# Minibinder design against an Erwiniaceae DUF4865 protein

An arginine on a beta strand, lying near a loop that runs aspartate, proline, phenylalanine, marks the binding site on this DUF4865 domain-containing protein from Erwiniaceae. The starting design was a helical minibinder of 73 residues. Structures were computed, and every verdict on binding came from a predicted score for the interface, with nothing measured.

Target sequence, possibly a single domain: MIAMQYRFRLPVDYDMSIITTRILENGHQFDNVPGLLLKVWCYSESNDPFCTDEPLYAPFYLWQDCSSMASFLTGGGFRRLMQDFGRPAIDSWLVQDFQPAAELVQSVFARRIITPVLPKADLAQCRHASETVAESTTQIVAWDVQRWRQLNFQLSPQPFTDDDSAERYRVGHLSISHHMTP

Starting binder: MRFFDDDDDDDDEIAESLIKLMAGLIENQSPDDAARIEFEYLIKKLKQAKSKAALKFLIDQASKAIRRYLRNQ

The predicted pose of the binder on its target:
Amino acid sequence: MIAMQYRFRLPVDYDMSIITTRILENGHQFDNVPGLLLKVWCYSESNDPFCTDEPLYAPFYLWQDCSSMASFLTGGGFRRLMQDFGRPAIDSWLVQDFQPAAELVQSVFARRIITPVLPKADLAQCRHASETVAESTTQIVAWDVQRWRQLNFQLSPQPFTDDDSAERYRVGHLSISHHMTP
Amino acid sequence: MRFFDDDDDDDDEIAESLIKLMAGLIENQSPDDAARIEFEYLIKKLKQAKSKAALKFLIDQASKAIRRYLRNQ
Repeated sequence: MIAMQYRFRLPVDYDMSIITTRILENGHQFDNVPGLLLKVWCYSESNDPFCTDEPLYAPFYLWQDCSSMASFLTGGGFRRLMQDFGRPAIDSWLVQDFQPAAELVQSVFARRIITPVLPKADLAQCRHASETVAESTTQIVAWDVQRWRQLNFQLSPQPFTDDDSAERYRVGHLSISHHMTP
Repeated sequence: MRFFDDDDDDDDEIAESLIKLMAGLIENQSPDDAARIEFEYLIKKLKQAKSKAALKFLIDQASKAIRRYLRNQ
């Protein structure tokens, strides 16, 4: 599995209804994309008490394999994205653990926790989320071995209220593959 | 079959009803801090919505927040 995210930092005065309308009109088109396990339509706005205090559009994808990701990147949907927002840098992550909660489909908040993998760290010890999270929280643990970073990407029906430096989002829509149940 | 009226006034009435419902939940059920803050935020966003598209998205967002709150009682 490969996680993918691109992030658009939008101007401080950007009309975020452009983003929320895009999510509302296009979200359902991704319900049956081949090899797409999960798409999290992440955004944030200024003055949102539970999210990063800036306009962001930052969709997060979980792909079954590289071929499925490449097919999307070469397709019309991503081409339209680039026409609208320009070509983003794309983060790619080697997924090590995916712990879907029973409440995954009710998730309306997300956060992105990134920690360094230090030079002497045992990488095998970086495969799992540690854990004290609420039962309703879904976790995706992945690696960026180009920059030696661990990702813990989390989804919840409840806001994240911990005092941390994570990037935090609203989930405008959640696209889930029918094959996500074990 | 009944046709829905697509007039912005219908969405304005729905938004007003959601605002009253969330305000009533704050006042009458003493929700925890996170739920209260979420309802206060959504009330503010619904009152400030300047376009039909923004209002439609916020109506859906507020409806989901209310259903989630009531499910967890």

Helix 2 of the binder lay against that loop. Its Ile37, Glu38 and Tyr41 covered the target's Asp48, Pro49 and Phe50, with the latter two binder residues also reaching the arginine, Arg170. On helix 3, Ala53 met the target's Thr21, Phe57 rested on Thr20, Tyr43 and Gly172, and Arg68 reached Pro157.

A script chose the mutations, all in the binder. Each variant was built on the running best and compared with it, and only superior variants were carried forward.

## 1. p.Glu38Ala + p.Arg71Met

This pair was predicted to diminish binding sharply. Glu38 had leaned on the target's Phe50 and formed a salt bridge with Arg170, whereas Arg71 only grazed the target's Gln106. The variant had no reliable pose. Alanine lacks both charge and reach, so position 38 was the likelier cause.

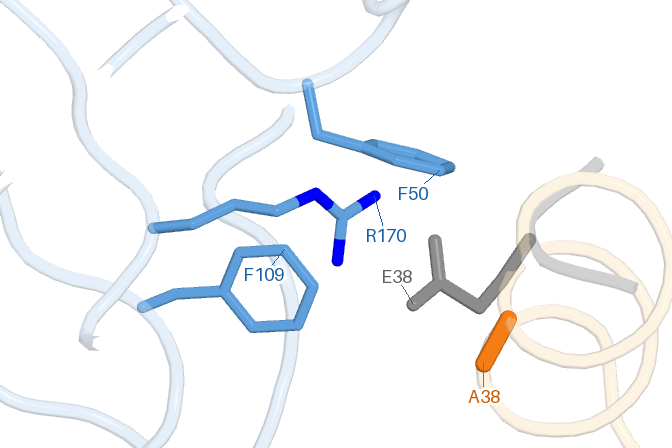
Close-up of p.Glu38Ala with the old side chain in gray, the new one in orange, and the target's Phe50, Phe109 and Arg170 in blue. Each close-up shows one of several predicted models, with close polar atoms joined by dashes; the text counts only contacts that most of the models share.

## 2. p.Tyr41Arg + p.Asn72His

The variant was far inferior by the score. Tyr41 had lain against the target's Asp48, Pro49 and Arg170. Arginine formed salt bridges with the target's Glu45 and Asp48, but left Pro49 and brought positive charge close to Arg170. Position 72 stayed peripheral, and binder Gln61 gained a hydrogen bond to the target's Tyr43. The new bonds apparently could not make up for the lost ring and the repulsion.

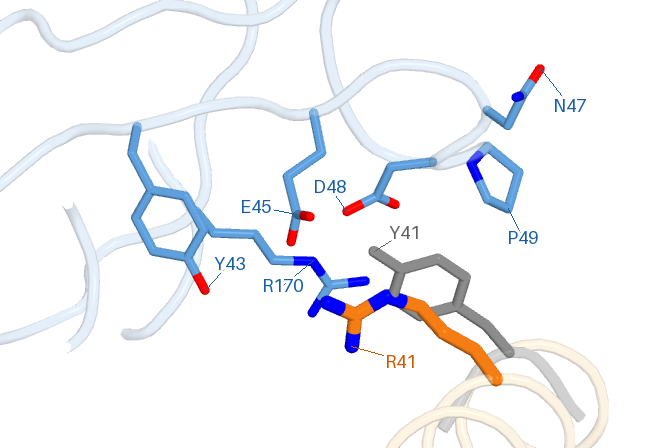
p.Tyr41Arg among target residues including Glu45, Asp48, Pro49 and Arg170.

## 3. p.Tyr41Phe + p.Lys45Ser

The predicted effect was strongly negative, and the binder could not be placed with confidence. Phenylalanine kept the ring at 41 but dropped its hydroxyl, while serine removed the salt bridge from binder Lys45 to target Glu45. Either loss could have mattered beside this acidic loop.

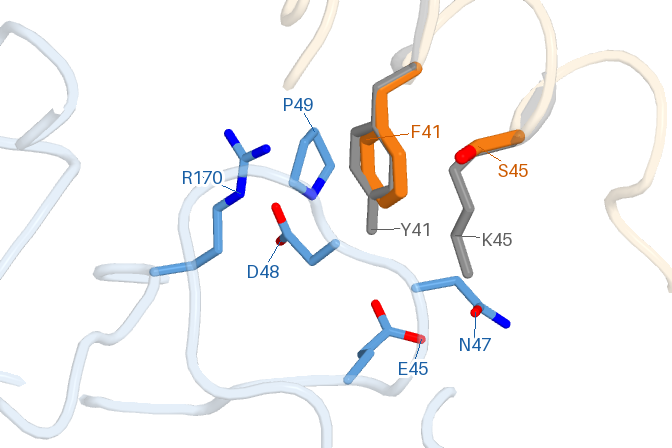
p.Tyr41Phe + p.Lys45Ser laid onto the earlier pose, with the target's Glu45, Asp48, Pro49 and Arg170.

## 4. p.Ala34Tyr + p.Gln61Trp

By the score, these mutations gave a much inferior design. Ala34 had brushed the target's Phe50, Pro159 and Thr161, and Gln61 had just reached its Tyr43 and Arg170. No dependable pose emerged. Light contact need not mean spare room, and the large rings may have crowded the interface.

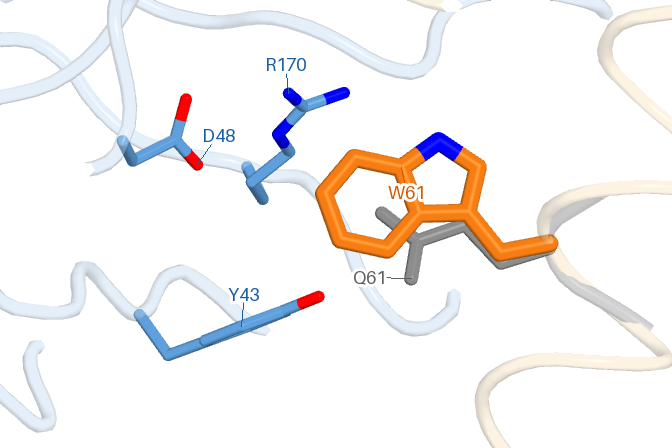
p.Gln61Trp laid onto the earlier pose, beside the target's Tyr43, Asp48 and Arg170.

## 5. p.Glu38Asp + p.Phe57Tyr

A large drop in binding was predicted, with the binder's placement left uncertain. Aspartate kept the charge that had paired with the target's Arg170, on a shorter arm. Tyrosine added a hydroxyl to the ring resting on the target's Thr20, Tyr43 and Gly172. That such conservative changes cost so much suggested an exacting fit at one position or both.

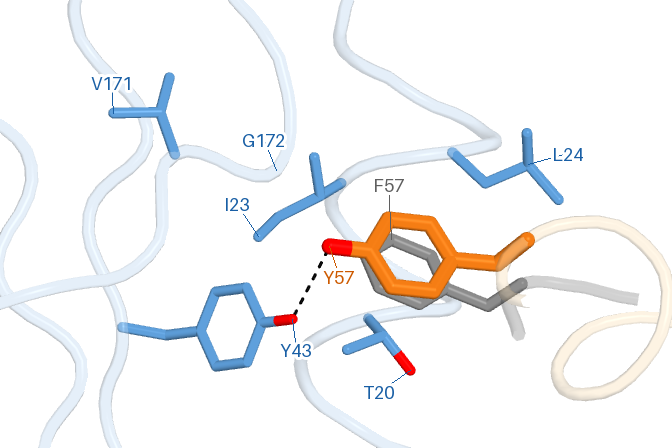
p.Phe57Tyr surrounded by the target's Thr20, Ile23, Leu24, Tyr43, Val171 and Gly172.

## 6. p.Phe57Thr + p.Gln61Tyr

This variant proved greatly inferior by the score. Threonine was probably too small to cover the target surface under Phe57, and a ring at 61, one helical turn away, evidently did not compensate. Without a trustworthy pose, the new contacts were unknown.

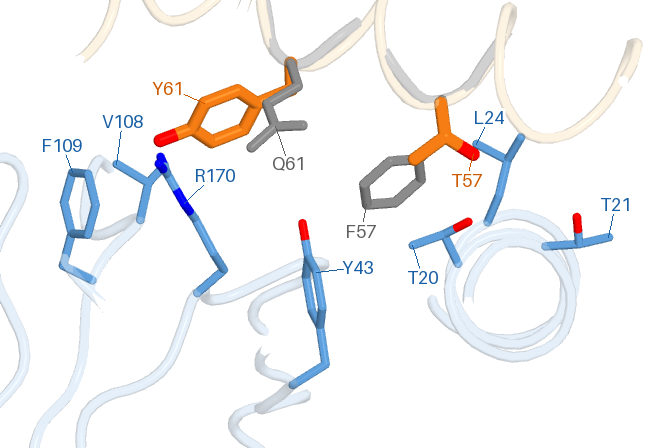
p.Phe57Thr + p.Gln61Tyr overlaid on the earlier pose, near the target's Thr20, Leu24, Tyr43 and Arg170.

## 7. p.Ala34Ser + p.Gln61Asp

These substitutions were predicted to diminish binding severely, and no convincing pose was found. The original residues touched the target only lightly, so their contacts did not explain the result. Both replacements favor helices less, which may have contributed.

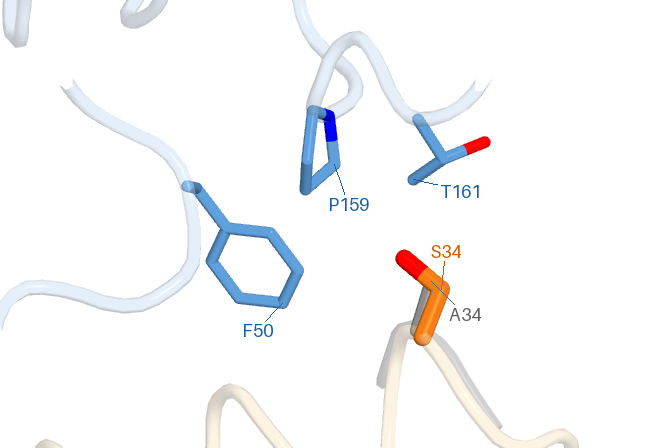
p.Ala34Ser next to the target's Phe50, Pro159 and Thr161.

## 8. p.Glu38Asn + p.Asp60Leu

The pair was predicted to boost binding and became the running best. Asn38 stayed against the target's Phe50 and held Arg170 through a hydrogen bond in place of the salt bridge, so a negative charge was not required there. Binder Gln61 gained a hydrogen bond to the backbone of target Gly172.

Neither residue at 60 made lasting contact with the target, although leucine may have steadied helix 3. The gain could not be assigned to either mutation alone.

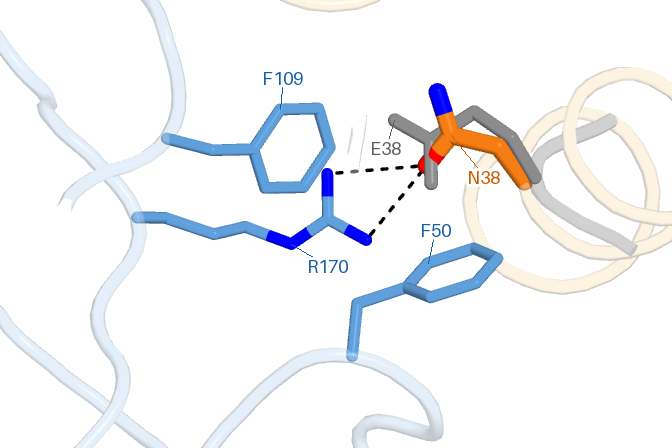
p.Glu38Asn with the target's Phe50, Phe109 and Arg170.

## 9. p.Tyr41Leu + p.Phe57Val

The predicted effect of this pair was heavily negative. Tyr41 had covered the target's loop and Arg170, and Phe57 by now touched the target's Ile23 as well. The binder adopted a different pose in which neither replacement kept steady contact. Smaller hydrophobic side chains seemed unable to stand in for the rings.

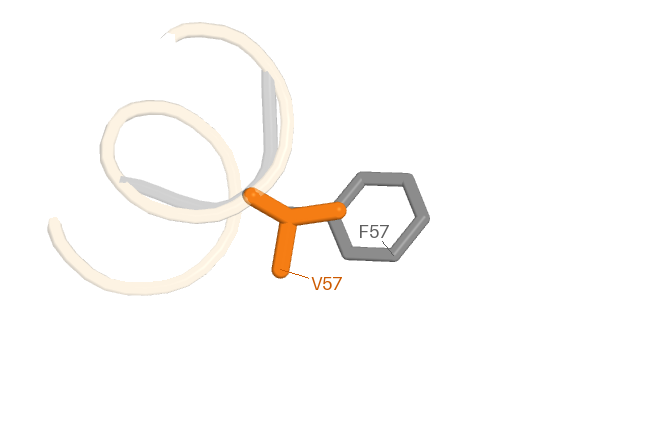
p.Phe57Val with the old binder laid onto the new pose and no target residue near enough to draw.

## 10. p.Tyr41Ser + p.Ala53Lys

The score rated this variant far inferior, and its pose was unresolved. Serine retained a hydroxyl but lacked the ring that had spanned the target's Asp48, Pro49 and Arg170. Lysine lengthened a side chain facing the target's Thr21. Given the earlier variants at 41, the missing tyrosine was the stronger suspect.

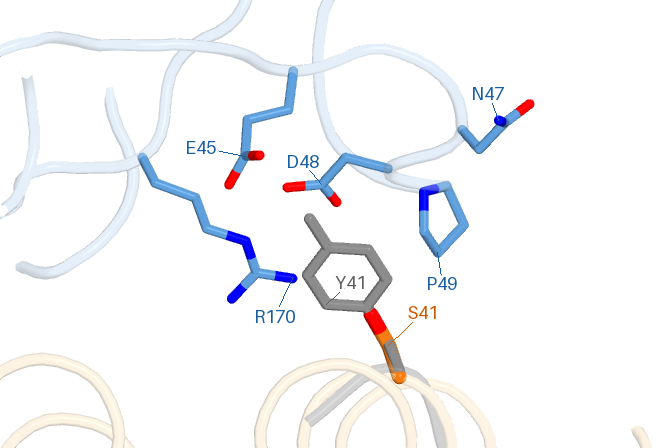
p.Tyr41Ser placed on the earlier pose, near the target's Asp48, Pro49 and Arg170.

## 11. p.Asn38Ser + p.Arg68Phe

Binding was predicted to diminish. Ser38 lost the hydrogen bond to the target's Arg170 and only skimmed Phe50, from which binder Ala34 also withdrew. Phe68 lay on the target's Pro157 and Gln158, but gave up the salt bridge to Glu103 that Arg68 made in the running best. New hydrogen bonds from binder Tyr41 to the target's Glu45 and Asp48 apparently did not cover these losses.

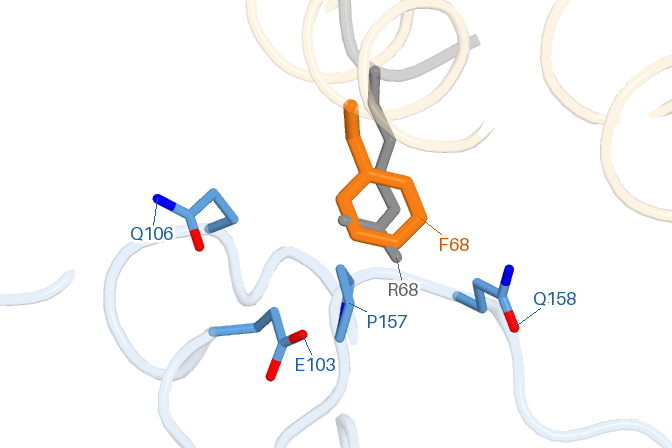
p.Arg68Phe beside the target's Glu103, Gln106, Pro157 and Gln158.

## 12. p.Asn38Thr + p.Arg68Lys

Here the predicted effect was negative and large, with no credible pose. Threonine replaced the amide bonded to the target's Arg170 with a short, branched side chain. Lysine kept the charge facing the target's Glu103 but offered fewer hydrogen-bond donors. The change at 38 was arguably the more disruptive.

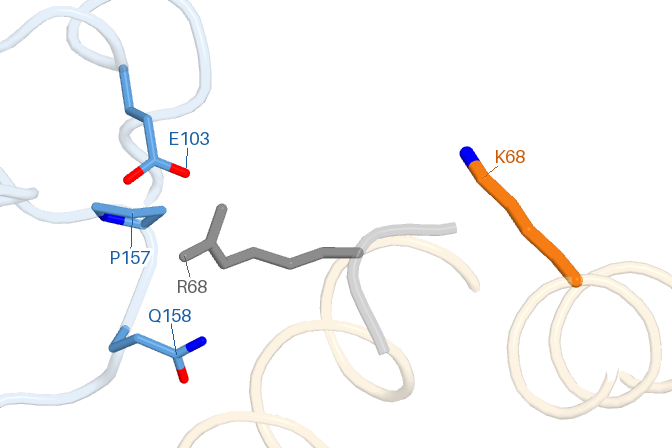
p.Arg68Lys superposed on the earlier pose, with the target's Glu103, Pro157 and Gln158.

## 13. p.Ala53Lys + p.Arg68Asn

This variant was superior by the score and took over as the running best. Lys53 kept the contact with the target's Thr21 and extended to Glu25, forming a salt bridge. Asn68 gave up the target's Glu103, stayed on Pro157, and hydrogen-bonded to the backbones of Gln106 and Pro157. Binder Ala34 also settled against target Pro159.

A short amide suits exposed backbone, and lysine suits a nearby acid, so both may have helped. The result also strengthened the case against Ser41 in variant 10, which shared Lys53.

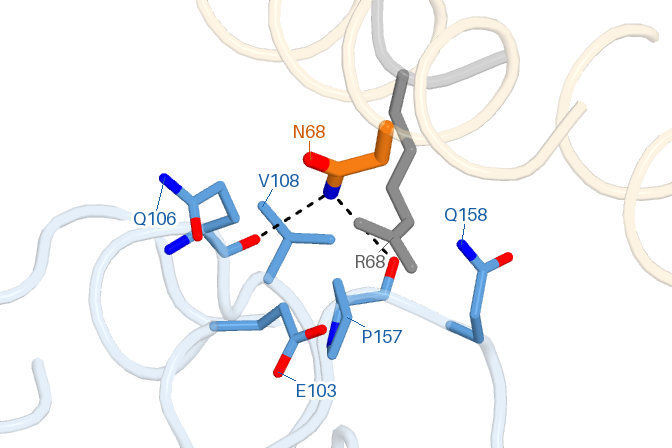
p.Arg68Asn among the target's Glu103, Gln106, Val108, Pro157 and Gln158.

## 14. p.Asn38Phe + p.Tyr41Arg

Together these were predicted to diminish binding greatly, and the complex could not be modelled reliably. Both original residues had touched the target's Arg170. Phenylalanine could not reproduce the hydrogen bond from Asn38, and arginine probably brought back the repulsion seen in variant 2.

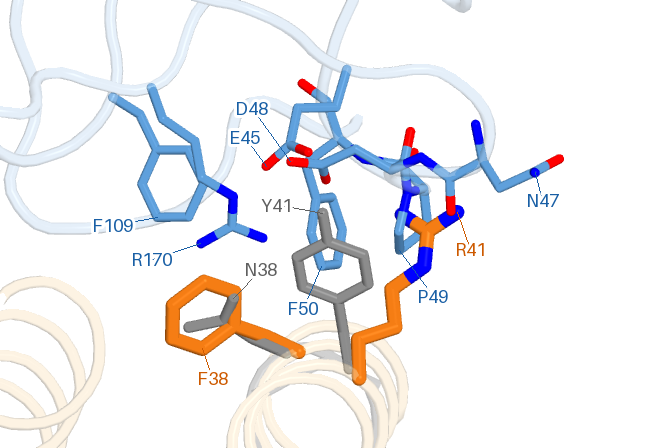
p.Asn38Phe + p.Tyr41Arg laid onto the earlier pose, near the target's Asp48, Pro49, Phe50 and Arg170.

## 15. p.Tyr41Lys + p.Lys64Val

The resulting design was far inferior by the score and lacked a well-defined pose. Lysine replaced the ring beside the target's Arg170 with another positive charge. Valine shortened a side chain that had lain along the target's Val108, possibly adding to the damage.

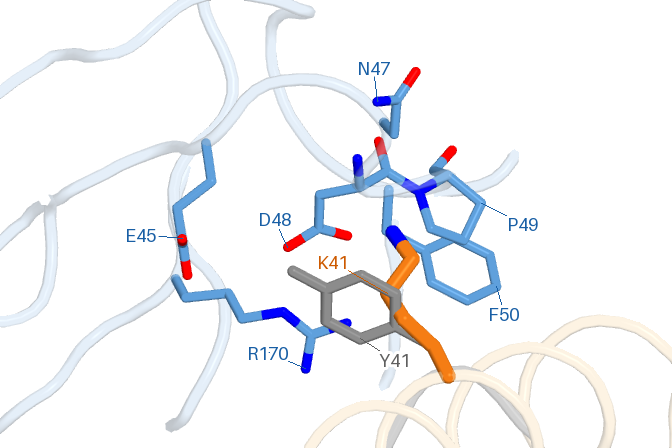
p.Tyr41Lys set on the earlier pose, with target residues including Asp48, Pro49 and Arg170.

## 16. p.Lys53Pro + p.Asn68Arg

The predicted effect was negative. Pro53 still touched the target's Thr21 but lost Glu25. Arg68 recovered the salt bridge with the target's Glu103 at the expense of the backbone hydrogen bonds. Binder Ala34 and Lys64 also slipped off the target's Pro159 and Val108, respectively. This largely undid the contacts gained in variant 13, without showing which position mattered more.

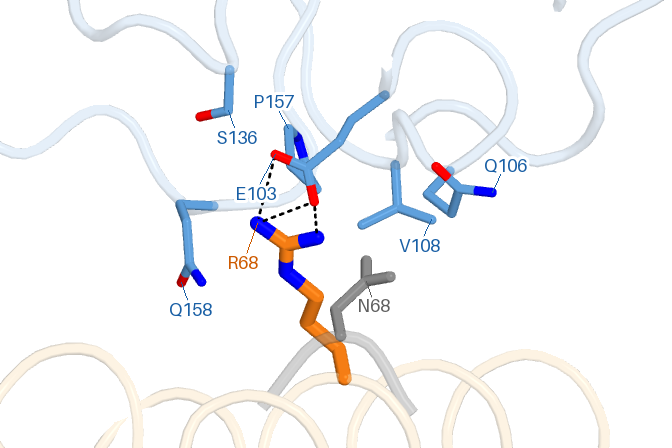
p.Asn68Arg near target residues including Glu103, Gln106, Val108 and Pro157.

## 17. p.Ile37Val + p.Tyr41Arg

A steep loss of binding was predicted. Ile37 had rested on the target's Pro49 and Phe50, alongside Tyr41. The binder moved to another pose, where neither new residue held the target consistently. Since every variant with Arg41 had fared badly, this said little about valine itself.

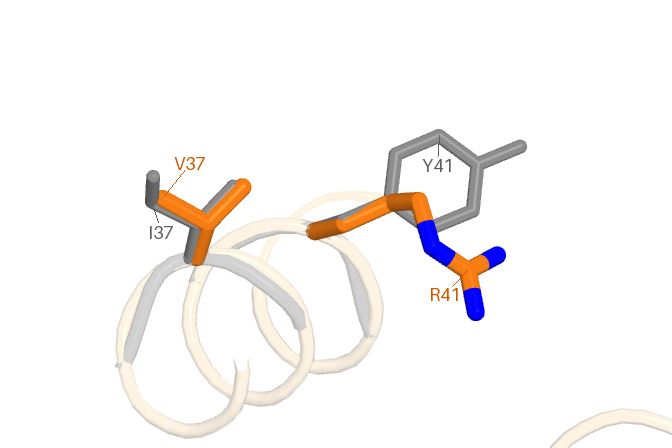
p.Ile37Val + p.Tyr41Arg with the old binder laid onto the new pose and no target residue within drawing range.

## 18. p.Leu21Ile + p.Ala23Ser

The predicted effect was essentially neutral, and the running best was retained. Both positions lay on binder helix 1 and had no sustained contact with the target before or after, which probably explained the tolerance.

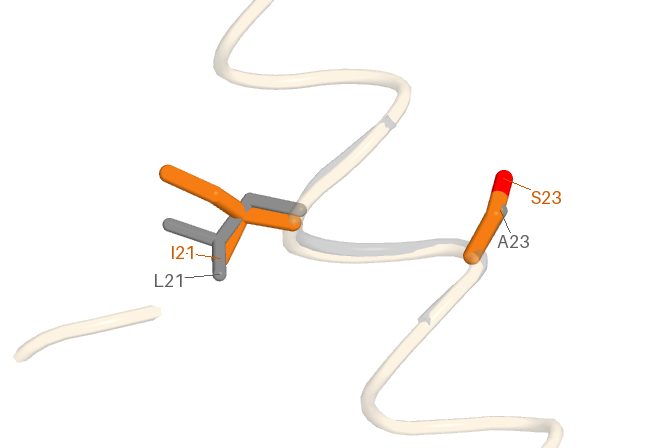
p.Leu21Ile + p.Ala23Ser, with no target residue close enough to show.

## The final design and what the target favors

The best design overall was variant 13, carrying p.Glu38Asn + p.Ala53Lys + p.Asp60Leu + p.Arg68Asn. It was far superior to the start by the score, with a confidently predicted interface.

Final binder: MRFFDDDDDDDDEIAESLIKLMAGLIENQSPDDAARINFEYLIKKLKQAKSKKALKFLILQASKAIRNYLRNQ

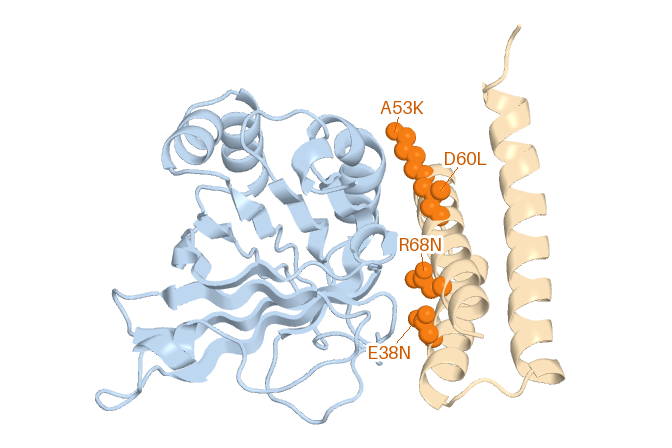
The whole final complex, with the target in pale blue, the binder in pale orange, and side chains that differ from the start as orange spheres.

Mutations always came in pairs, so preferences at single positions remained inferences. On binder helix 2, the predictions favored Tyr41 across the target's Asp48, Pro49 and Arg170, and an amide at 38 that touched Phe50 and hydrogen-bonded to Arg170. A small Ala34 and a hydrophobic Ile37 completed the cover of the target's Phe50, while Lys45 paired with its Glu45.

On helix 3, they favored Phe57 against the target's Thr20, Ile23, Tyr43 and Gly172, and a positive side chain at 53 to reach its Glu25. Amides suited the target's backbone, with Gln61 bonding to Gly172 and Asn68 to Gln106 and Pro157. Binder Lys56 and Lys64 added contact with the target's Leu24 and Val108, and Leu60 was carried along without a direct role.

The predictions argued most consistently against replacing binder Tyr41, Phe57 or Gln61, since every variant that did so was far inferior. They also disfavored positive charge at 41 beside the target's Arg170, very short or aromatic side chains at 38, and trading the backbone hydrogen bonds at 68 for a salt bridge.